The target is a bacterial BppU N-terminal domain-containing protein.

Target sequence: MAFTIDKDGNITLIQGDSGELVINGLPTDKNYSVYFAIQDENRNPIGSEIELDTNNSSSVIFTITGSLTNLLTVKKDDETATYYYGIKLCNKDDFMEDTLLIGNTQIGSLNTITVYPKKVEGI

Starting nanobody, numbered sequentially along the chain: QLQLVESGGGLVQAGGSLRLSCTASGSPSSYGWFRQGPGKEREFVAVINVKGDKTYYVDSVKGRFTISRDNAKNTLYLQMNSLKSEDTAVYYCAAFRSTGFTIDFYWGKGTRVTVSS

Folding the sequences together gives this model.
Amino acid sequence: MAFTIDKDGNITLIQGDSGELVINGLPTDKNYSVYFAIQDENRNPIGSEIELDTNNSSSVIFTITGSLTNLLTVKKDDETATYYYGIKLCNKDDFMEDTLLIGNTQIGSLNTITVYPKKVEGI
Amino acid sequence: QLQLVESGGGLVQAGGSLRLSCTASGSPSSYGWFRQGPGKEREFVAVINVKGDKTYYVDSVKGRFTISRDNAKNTLYLQMNSLKSEDTAVYYCAAFRSTGFTIDFYWGKGTRVTVSS
């Protein structure tokens, strides 16, 4: 398990670690697309969004890969770095309409990812 | 278990105003409003953070809708001004709580808003 989430929705992780994030309570009236995305403090996207279909299920599991979390760098003088994440719910197959759920860019700027530096072997 | 109950929906003429309320049975981390129009997908409307000092709106409602929260009453509001027929929808209150490796979303049953032209 690469990360934890606190009661306020803020994530803590070590750069480069992978993990799973379980999302429950999603609408079941149809199949939705659910997105997980990371931004820096200036709202620049970091890496690619993770997209899942809900398949009319109330639950999805995001696999957050080490290749994505490796992009979350920590400055050499800092103990940690702060990034932001969002989760959005959209209709599938309609590129013209996005439904922003809780945790989008504004919620993402309020919901933080605190990143600790990975162990560096000196290579 | 968080329960959310919306109220304040109704029939209003275009250009009119309504105020929606959502009362929660406990304290969520964040609140939001979503809506689903006839034959349309559910879409995000507005969200407010736990402190109530940061908000975000979908572009189509910016300047017309205001989200607010009263944490002492566990109540979320959406003030809707300058209503348009396109705002006709069932409006849902949503909230979340999180722990460990899990985010749990909670939804109200919705309140219907009809904007007549």

All structures and effects on binding were computed by a structure prediction model, not measured.

The first mutant combined Ser98→Pro and Gly100→Tyr in the nanobody's third binding loop, CDR3, and was predicted to weaken binding. Ser98 had hydrogen-bonded to the backbone of target Asp6 and Gly9, whereas proline, lacking a hydroxyl, only rested against target Lys7, Asp8 and Gly9. Tyr100 kept glycine's backbone bond to target Ile5 and added nothing. Either replacement could have been responsible, and the starting design remained the reference.

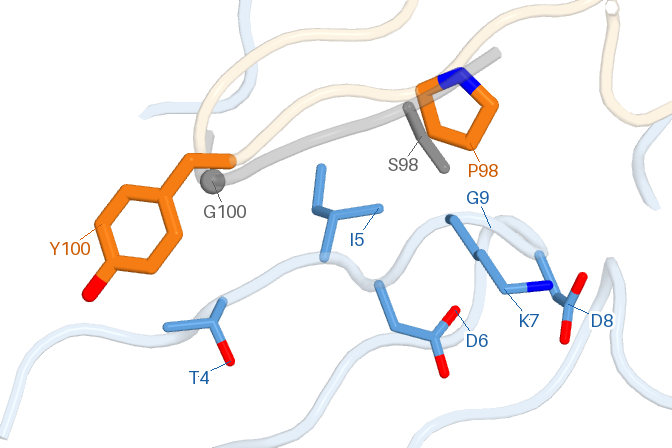
Ser98→Pro and Gly100→Tyr beside target residues Thr4 to Gly9, with old side chains gray, new ones orange and target residues blue. In every panel, a dashed line is a polar contact in that particular model; a bond that most other predictions lack is treated as absent in the text.

With Gly100→Ala and Ile103→Met, also in CDR3, the modelled interaction got weaker. Both positions kept their backbone bonds, and methionine touched the same hydrophobic group as isoleucine: target Ile5, Leu21, Ile23 and Tyr85. Nanobody Ser29 lost contact with target Asp8, but the contacts otherwise explained little. Methionine's greater flexibility may have been a cost.

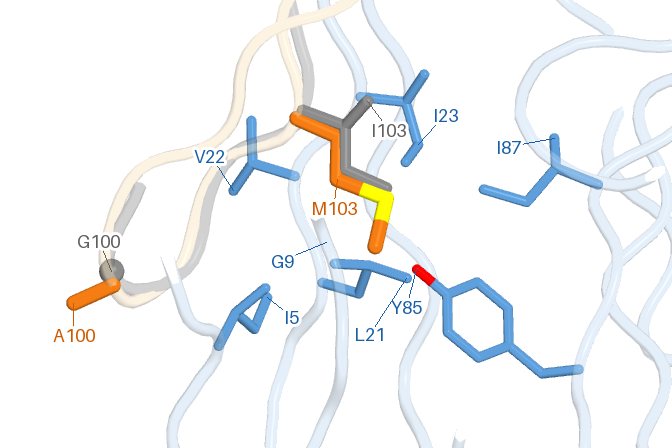
Ile103→Met and Gly100→Ala with target Ile5, Leu21, Ile23 and Tyr85.

Asp53→Gly, in CDR2, left predicted binding about the same. Neither residue made steady contact with the target, which probably explains why removing the charge mattered little, even though nanobody Ser29 again parted from target Asp8. The replacement was not kept.

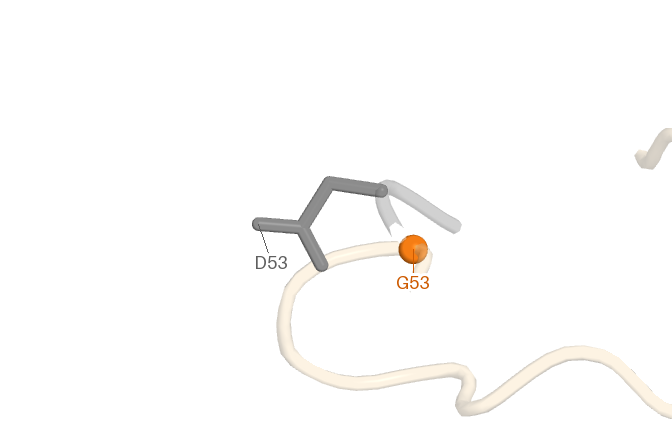
Asp53→Gly, with the old nanobody laid onto the new pose and no target residue close enough to draw.

At the base of CDR3, Ala95→Val made no appreciable difference to the modelled interaction. The larger side chain, like alanine, found no consistent partner on the target, while nanobody Lys54 lost its contact with target Leu110. The reference stayed as it was.

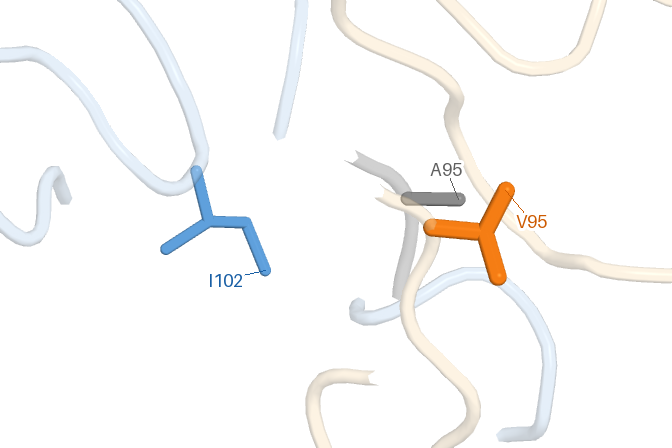
Ala95→Val near target Ile102.

The CDR3 replacement Asp104→Phe was predicted to weaken binding. Aspartate had formed a hydrogen bond with target Asn24, and the phenyl ring could only lie against that residue. This suggested that the asparagine's amide is better served by a polar partner than by extra hydrophobic surface.

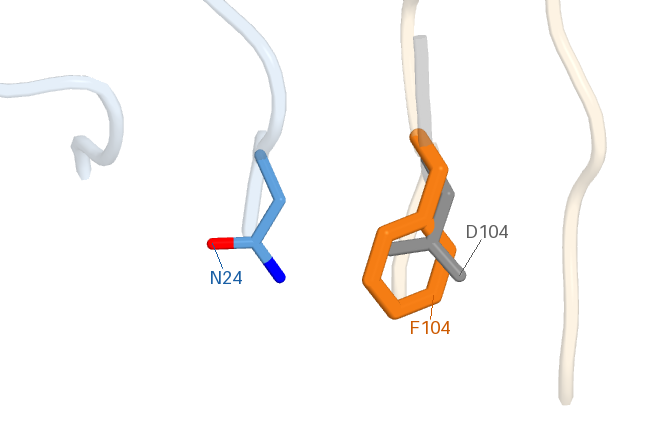
Asp104→Phe beside target Asn24.

Pairing Tyr31→Ile in CDR1 with Thr102→Trp in CDR3 made the modelled interaction much weaker. In the reference, Tyr31 had no steady target contact and Thr102 lay against target Val22. The mutant could not be placed reliably on the target, so there were no new contacts from which to read a cause.

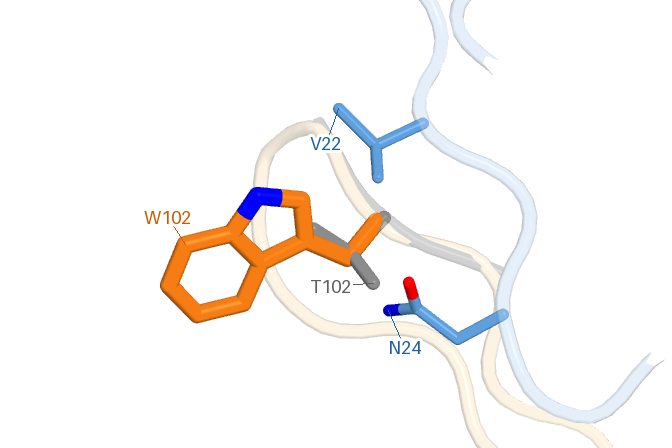
Thr102→Trp with target Val22 and Asn24.

The next mutant carried Thr102→Leu and Phe105→Tyr, and predicted binding fell sharply. Phe105, late in CDR3, had touched target Ile23, Gly25 and Ile102 while bonding to the backbone of Asn24. A hydroxyl may be unwelcome in such nonpolar surroundings, but the mutant's pose was too uncertain to tell, and the leucine could also have been responsible.

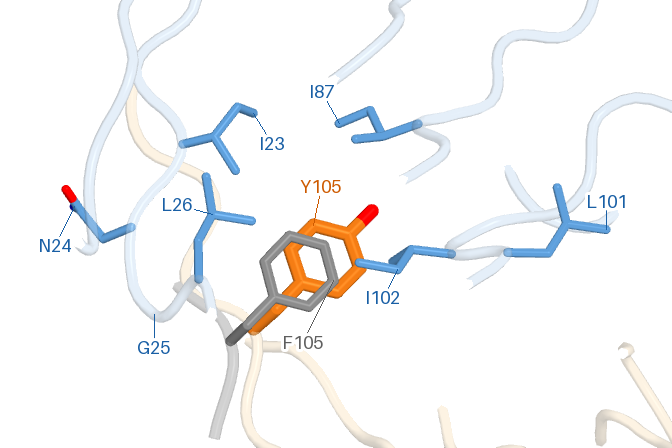
Phe105→Tyr among target Ile23, Asn24, Gly25 and Ile102.

Lys54→Ser in CDR2, together with Phe105→Ile, was predicted to strengthen binding. Serine kept lysine's contact with target Leu110. Isoleucine preserved the backbone bond to target Asn24 and the contact with Gly25, but no longer reached Ile23 or Ile102. The contacts did not explain the gain, though a beta-branched residue, which forks close to the backbone, may favor the extended shape of this stretch. This mutant became the reference.

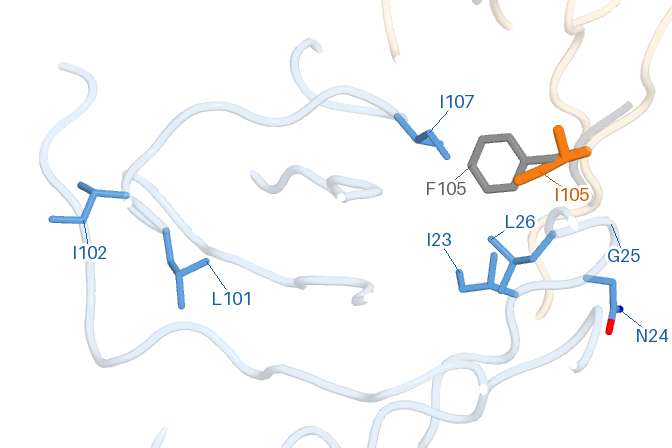
Phe105→Ile with target Ile23, Asn24, Gly25 and Ile102.

On that background, Ile105→His made the modelled interaction far weaker. Histidine retained both the backbone bond to target Asn24 and the contact with Gly25, and nanobody Phe34 even gained a contact with target Thr99. With no lost contact to blame, a plausible inference is that a polar ring suits this position poorly.

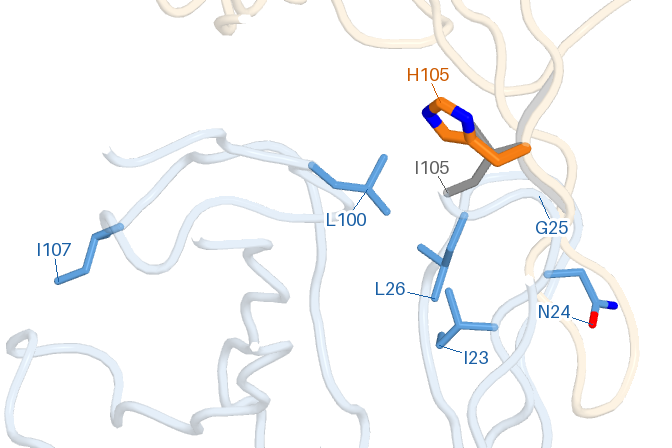
Ile105→His near target Ile23, Asn24, Gly25 and Leu26.

Tried alone, Thr102→Trp was predicted to weaken binding. Tryptophan lay against target Val22 just as threonine had, so its bulk brought no new partner. The flanking nanobody residues, 101 and 103, paired with the target's backbone like a beta strand, and small, strand-favoring threonine may support that arrangement better.

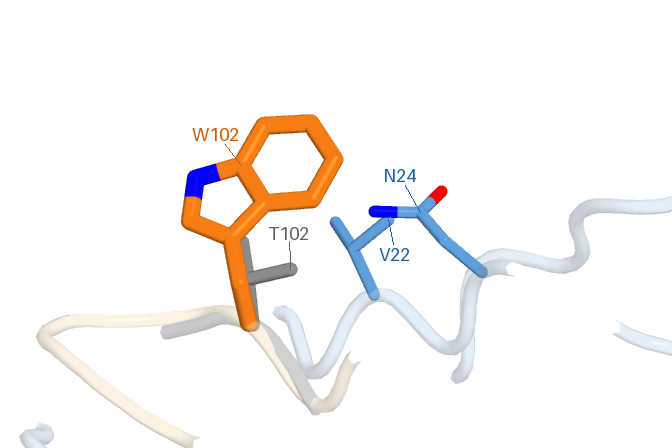
Thr102→Trp beside target Val22 and Asn24.

Combining Thr102→Ser with Ile103→His gave a weaker modelled interaction. Serine still touched target Val22. Histidine kept the backbone bonds, hydrogen-bonded to target Tyr85 and additionally reached Gly9 and Ile102, while nanobody Phe96 gained a contact with target Leu101. Burying a polar ring among target Ile5, Leu21 and Ile23 may have cost more than these additions returned, although the serine's share was not isolated.

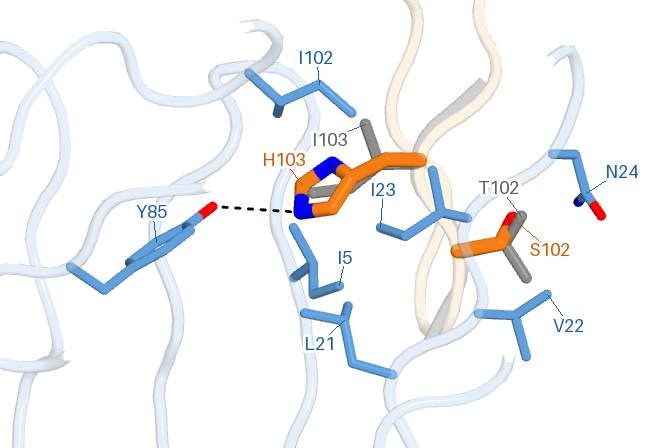
Ile103→His and Thr102→Ser with target Ile5, Leu21, Val22, Ile23 and Tyr85.

Early in CDR3, Phe96→Arg lowered predicted binding. Phenylalanine had no steady target contact in this reference, whereas arginine formed a hydrogen bond with target Asn111, and nanobody Phe101 gained a contact with target Phe3. Those gains did not account for the outcome. Perhaps partly burying a charge was costly, or the ring had helped support the loop.

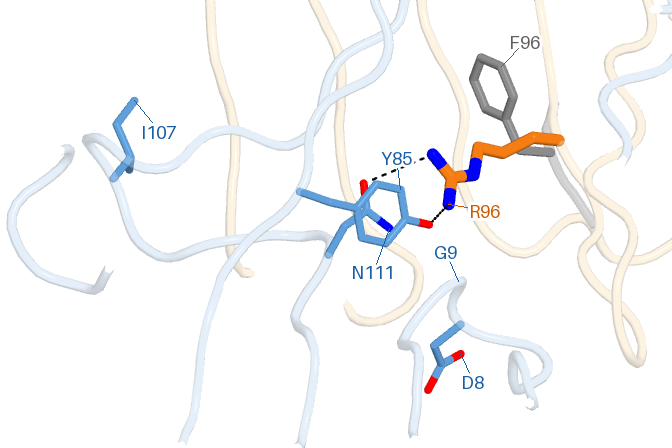
Phe96→Arg near target Asp8, Gly9, Tyr85 and Asn111.

With Ser29→Asn in CDR1 and Ser98→Ile in CDR3, the modelled interaction got stronger. Position 29 shifted from touching target Asp8 to touching Lys7 and hydrogen-bonding to its backbone. Position 98 exchanged a hydrogen bond to target Gly9 for packing against Ile5 and Lys7, whose hydrocarbon portions plausibly suit isoleucine. Elsewhere, nanobody Phe34 and Arg42 engaged target Thr99, while nanobody Gly100 lost its backbone bond to target Ile5. Neither replacement could be credited alone, and both entered the new reference.

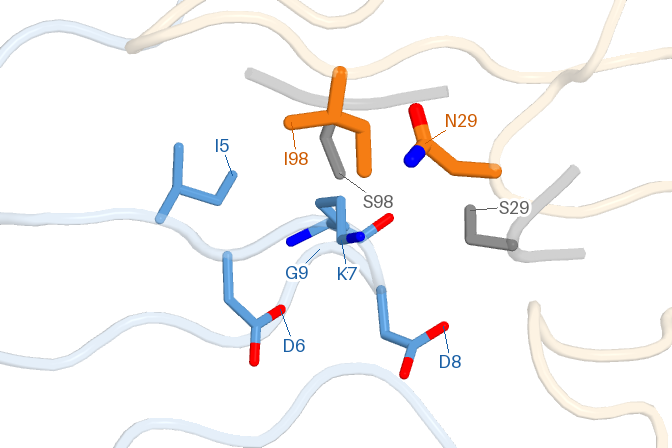
Ser98→Ile and Ser29→Asn along target residues Ile5 to Gly9.

Phe96→Leu plus Asp104→Asn was predicted to weaken binding. Phe96 now rested against target Ile102, and the smaller leucine only grazed that residue and its neighbor Leu101. Asparagine kept the hydrogen bond to target Asn24 but removed a charge. Nanobody Asn29 and Val50 also lost their packing against target Lys7 and Asp8, respectively, so a looser fit may have contributed.

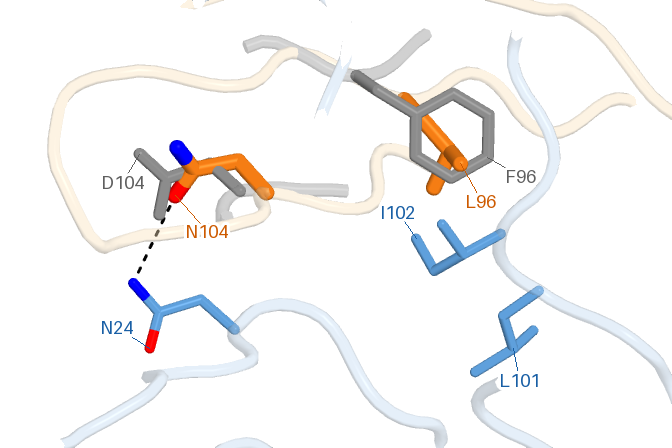
Phe96→Leu and Asp104→Asn with target Asn24, Leu101 and Ile102.

The conservative pair Thr102→Val and Ile105→Leu weakened the modelled interaction. Valine still touched target Val22, leucine kept the contacts with target Asn24 and Gly25, and nanobody Glu41 gained packing against target Lys30. The contacts left the decline unexplained, but the hydroxyl at 102 or the beta branch at 105 may have mattered.

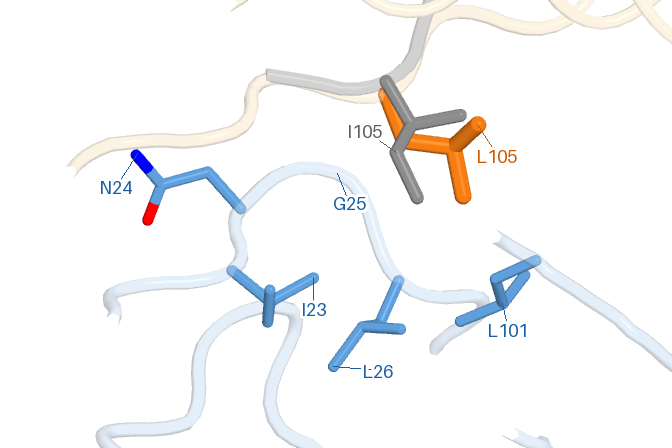
Ile105→Leu beside target Ile23, Asn24, Gly25 and Leu101.

A mutant bearing Ile98→Arg and Phe101→Ser in CDR3 was expected to bind more weakly than the reference. Arginine maintained the contacts with target Ile5 and Lys7 and added Gly9, and nanobody Gly100 regained its backbone bond to target Ile5. Serine gave up phenylalanine's contact with target Phe3 for a hydrogen bond to the backbone of Glu20. Polar bonds apparently did not make up for the loss of two hydrophobic side chains.

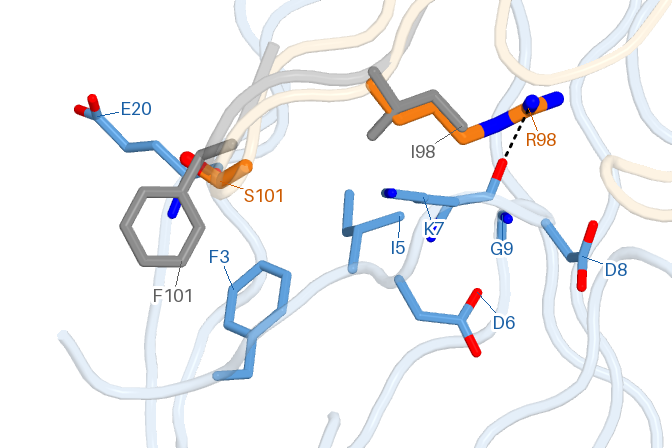
Phe101→Ser and Ile98→Arg with target Phe3, Ile5, Lys7, Gly9 and Glu20.

After Ile103→Tyr and Asp104→Thr, the modelled interaction got weaker. Tyrosine kept isoleucine's contacts, reached target Ile5 and hydrogen-bonded to Gly9 and Tyr85, but threonine merely touched target Asn24, losing aspartate's hydrogen bond. Nanobody Ile105 gained a contact with target Leu101, while nanobody Asn29 and Val50 lost packing against target Lys7 and Asp8. The missing bond, or a shift caused by the larger ring, could have outweighed the additions.

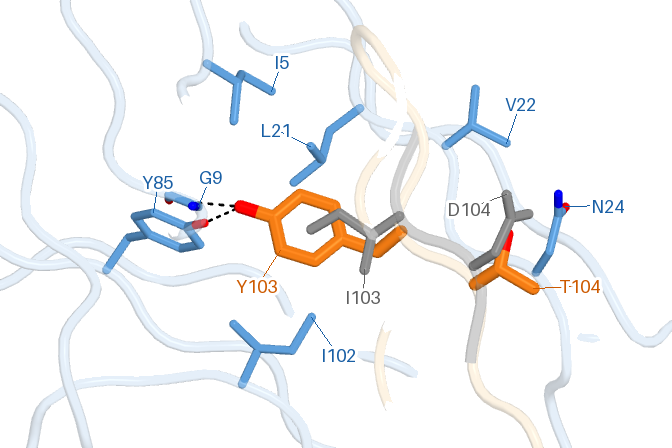
Ile103→Tyr and Asp104→Thr with target Ile5, Gly9, Leu21, Asn24 and Tyr85.

The single replacement Phe101→Leu was predicted to strengthen binding greatly. Phenylalanine's side chain had touched only target Phe3, whereas leucine nestled against Phe3, Thr4, Ile5 and Glu20 and kept the backbone bond to target Val22. Nanobody Tyr56 also gained a hydrogen bond to target Thr105. The branched side chain probably fitted this patch better than a flat ring while preserving the hydrophobic character that serine lacked, and it was kept.

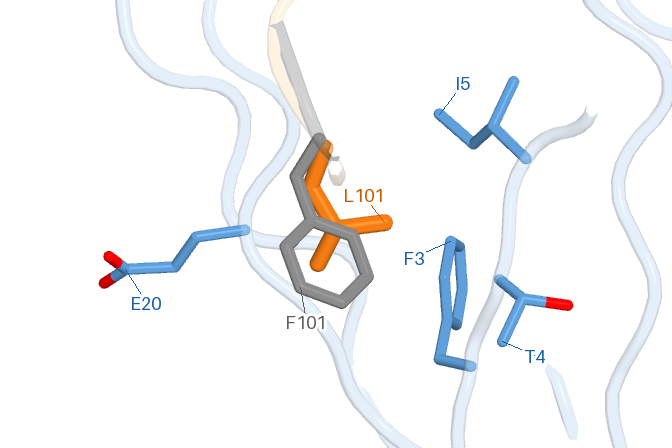
Phe101→Leu among target Phe3, Thr4, Ile5 and Glu20.

That mutant was the best design overall, carrying Ser29→Asn, Lys54→Ser, Ser98→Ile, Phe101→Leu and Phe105→Ile. Its interface was modelled with confidence, and it was predicted to bind far more strongly than the starting nanobody.

Final sequence: QLQLVESGGGLVQAGGSLRLSCTASGSPNSYGWFRQGPGKEREFVAVINVKGDSTYYVDSVKGRFTISRDNAKNTLYLQMNSLKSEDTAVYYCAAFRITGLTIDIYWGKGTRVTVSS

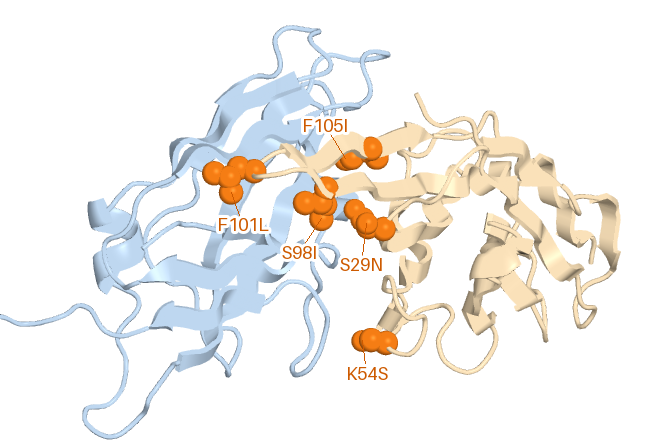
The final complex, with the target pale blue, the nanobody pale orange and side chains that differ from the start as orange spheres.

For this target, the predictions favored a CDR3 whose backbone at positions 101, 103 and 105 paired with target Val22 and Asn24, with branched aliphatic side chains along that stretch. Leucine at 101, facing target Phe3 to Ile5, had the clearest support. Isoleucine was preferred at 103, against target Leu21, Ile23 and Ile102, and also at 98 and 105, though that evidence came mostly from paired replacements, as did the support for nanobody Asn29 and Ser54. The nanobody fared best keeping Thr102 against target Val22, Asp104 bonded to target Asn24 and Phe96 against target Ile102. Nanobody Phe34, Glu41, Tyr56 and Trp107 were among the residues that broadened the interface but were never varied.

The predictions argued against histidine at nanobody position 105, large aromatic rings at 102 or 104 and arginine at 96, and more tentatively against polar replacements at 101 and 103. At 96, 101 and 103, every mutant that gained a side-chain hydrogen bond was still predicted to bind more weakly, which suggests putting hydrophobic fit first at those positions.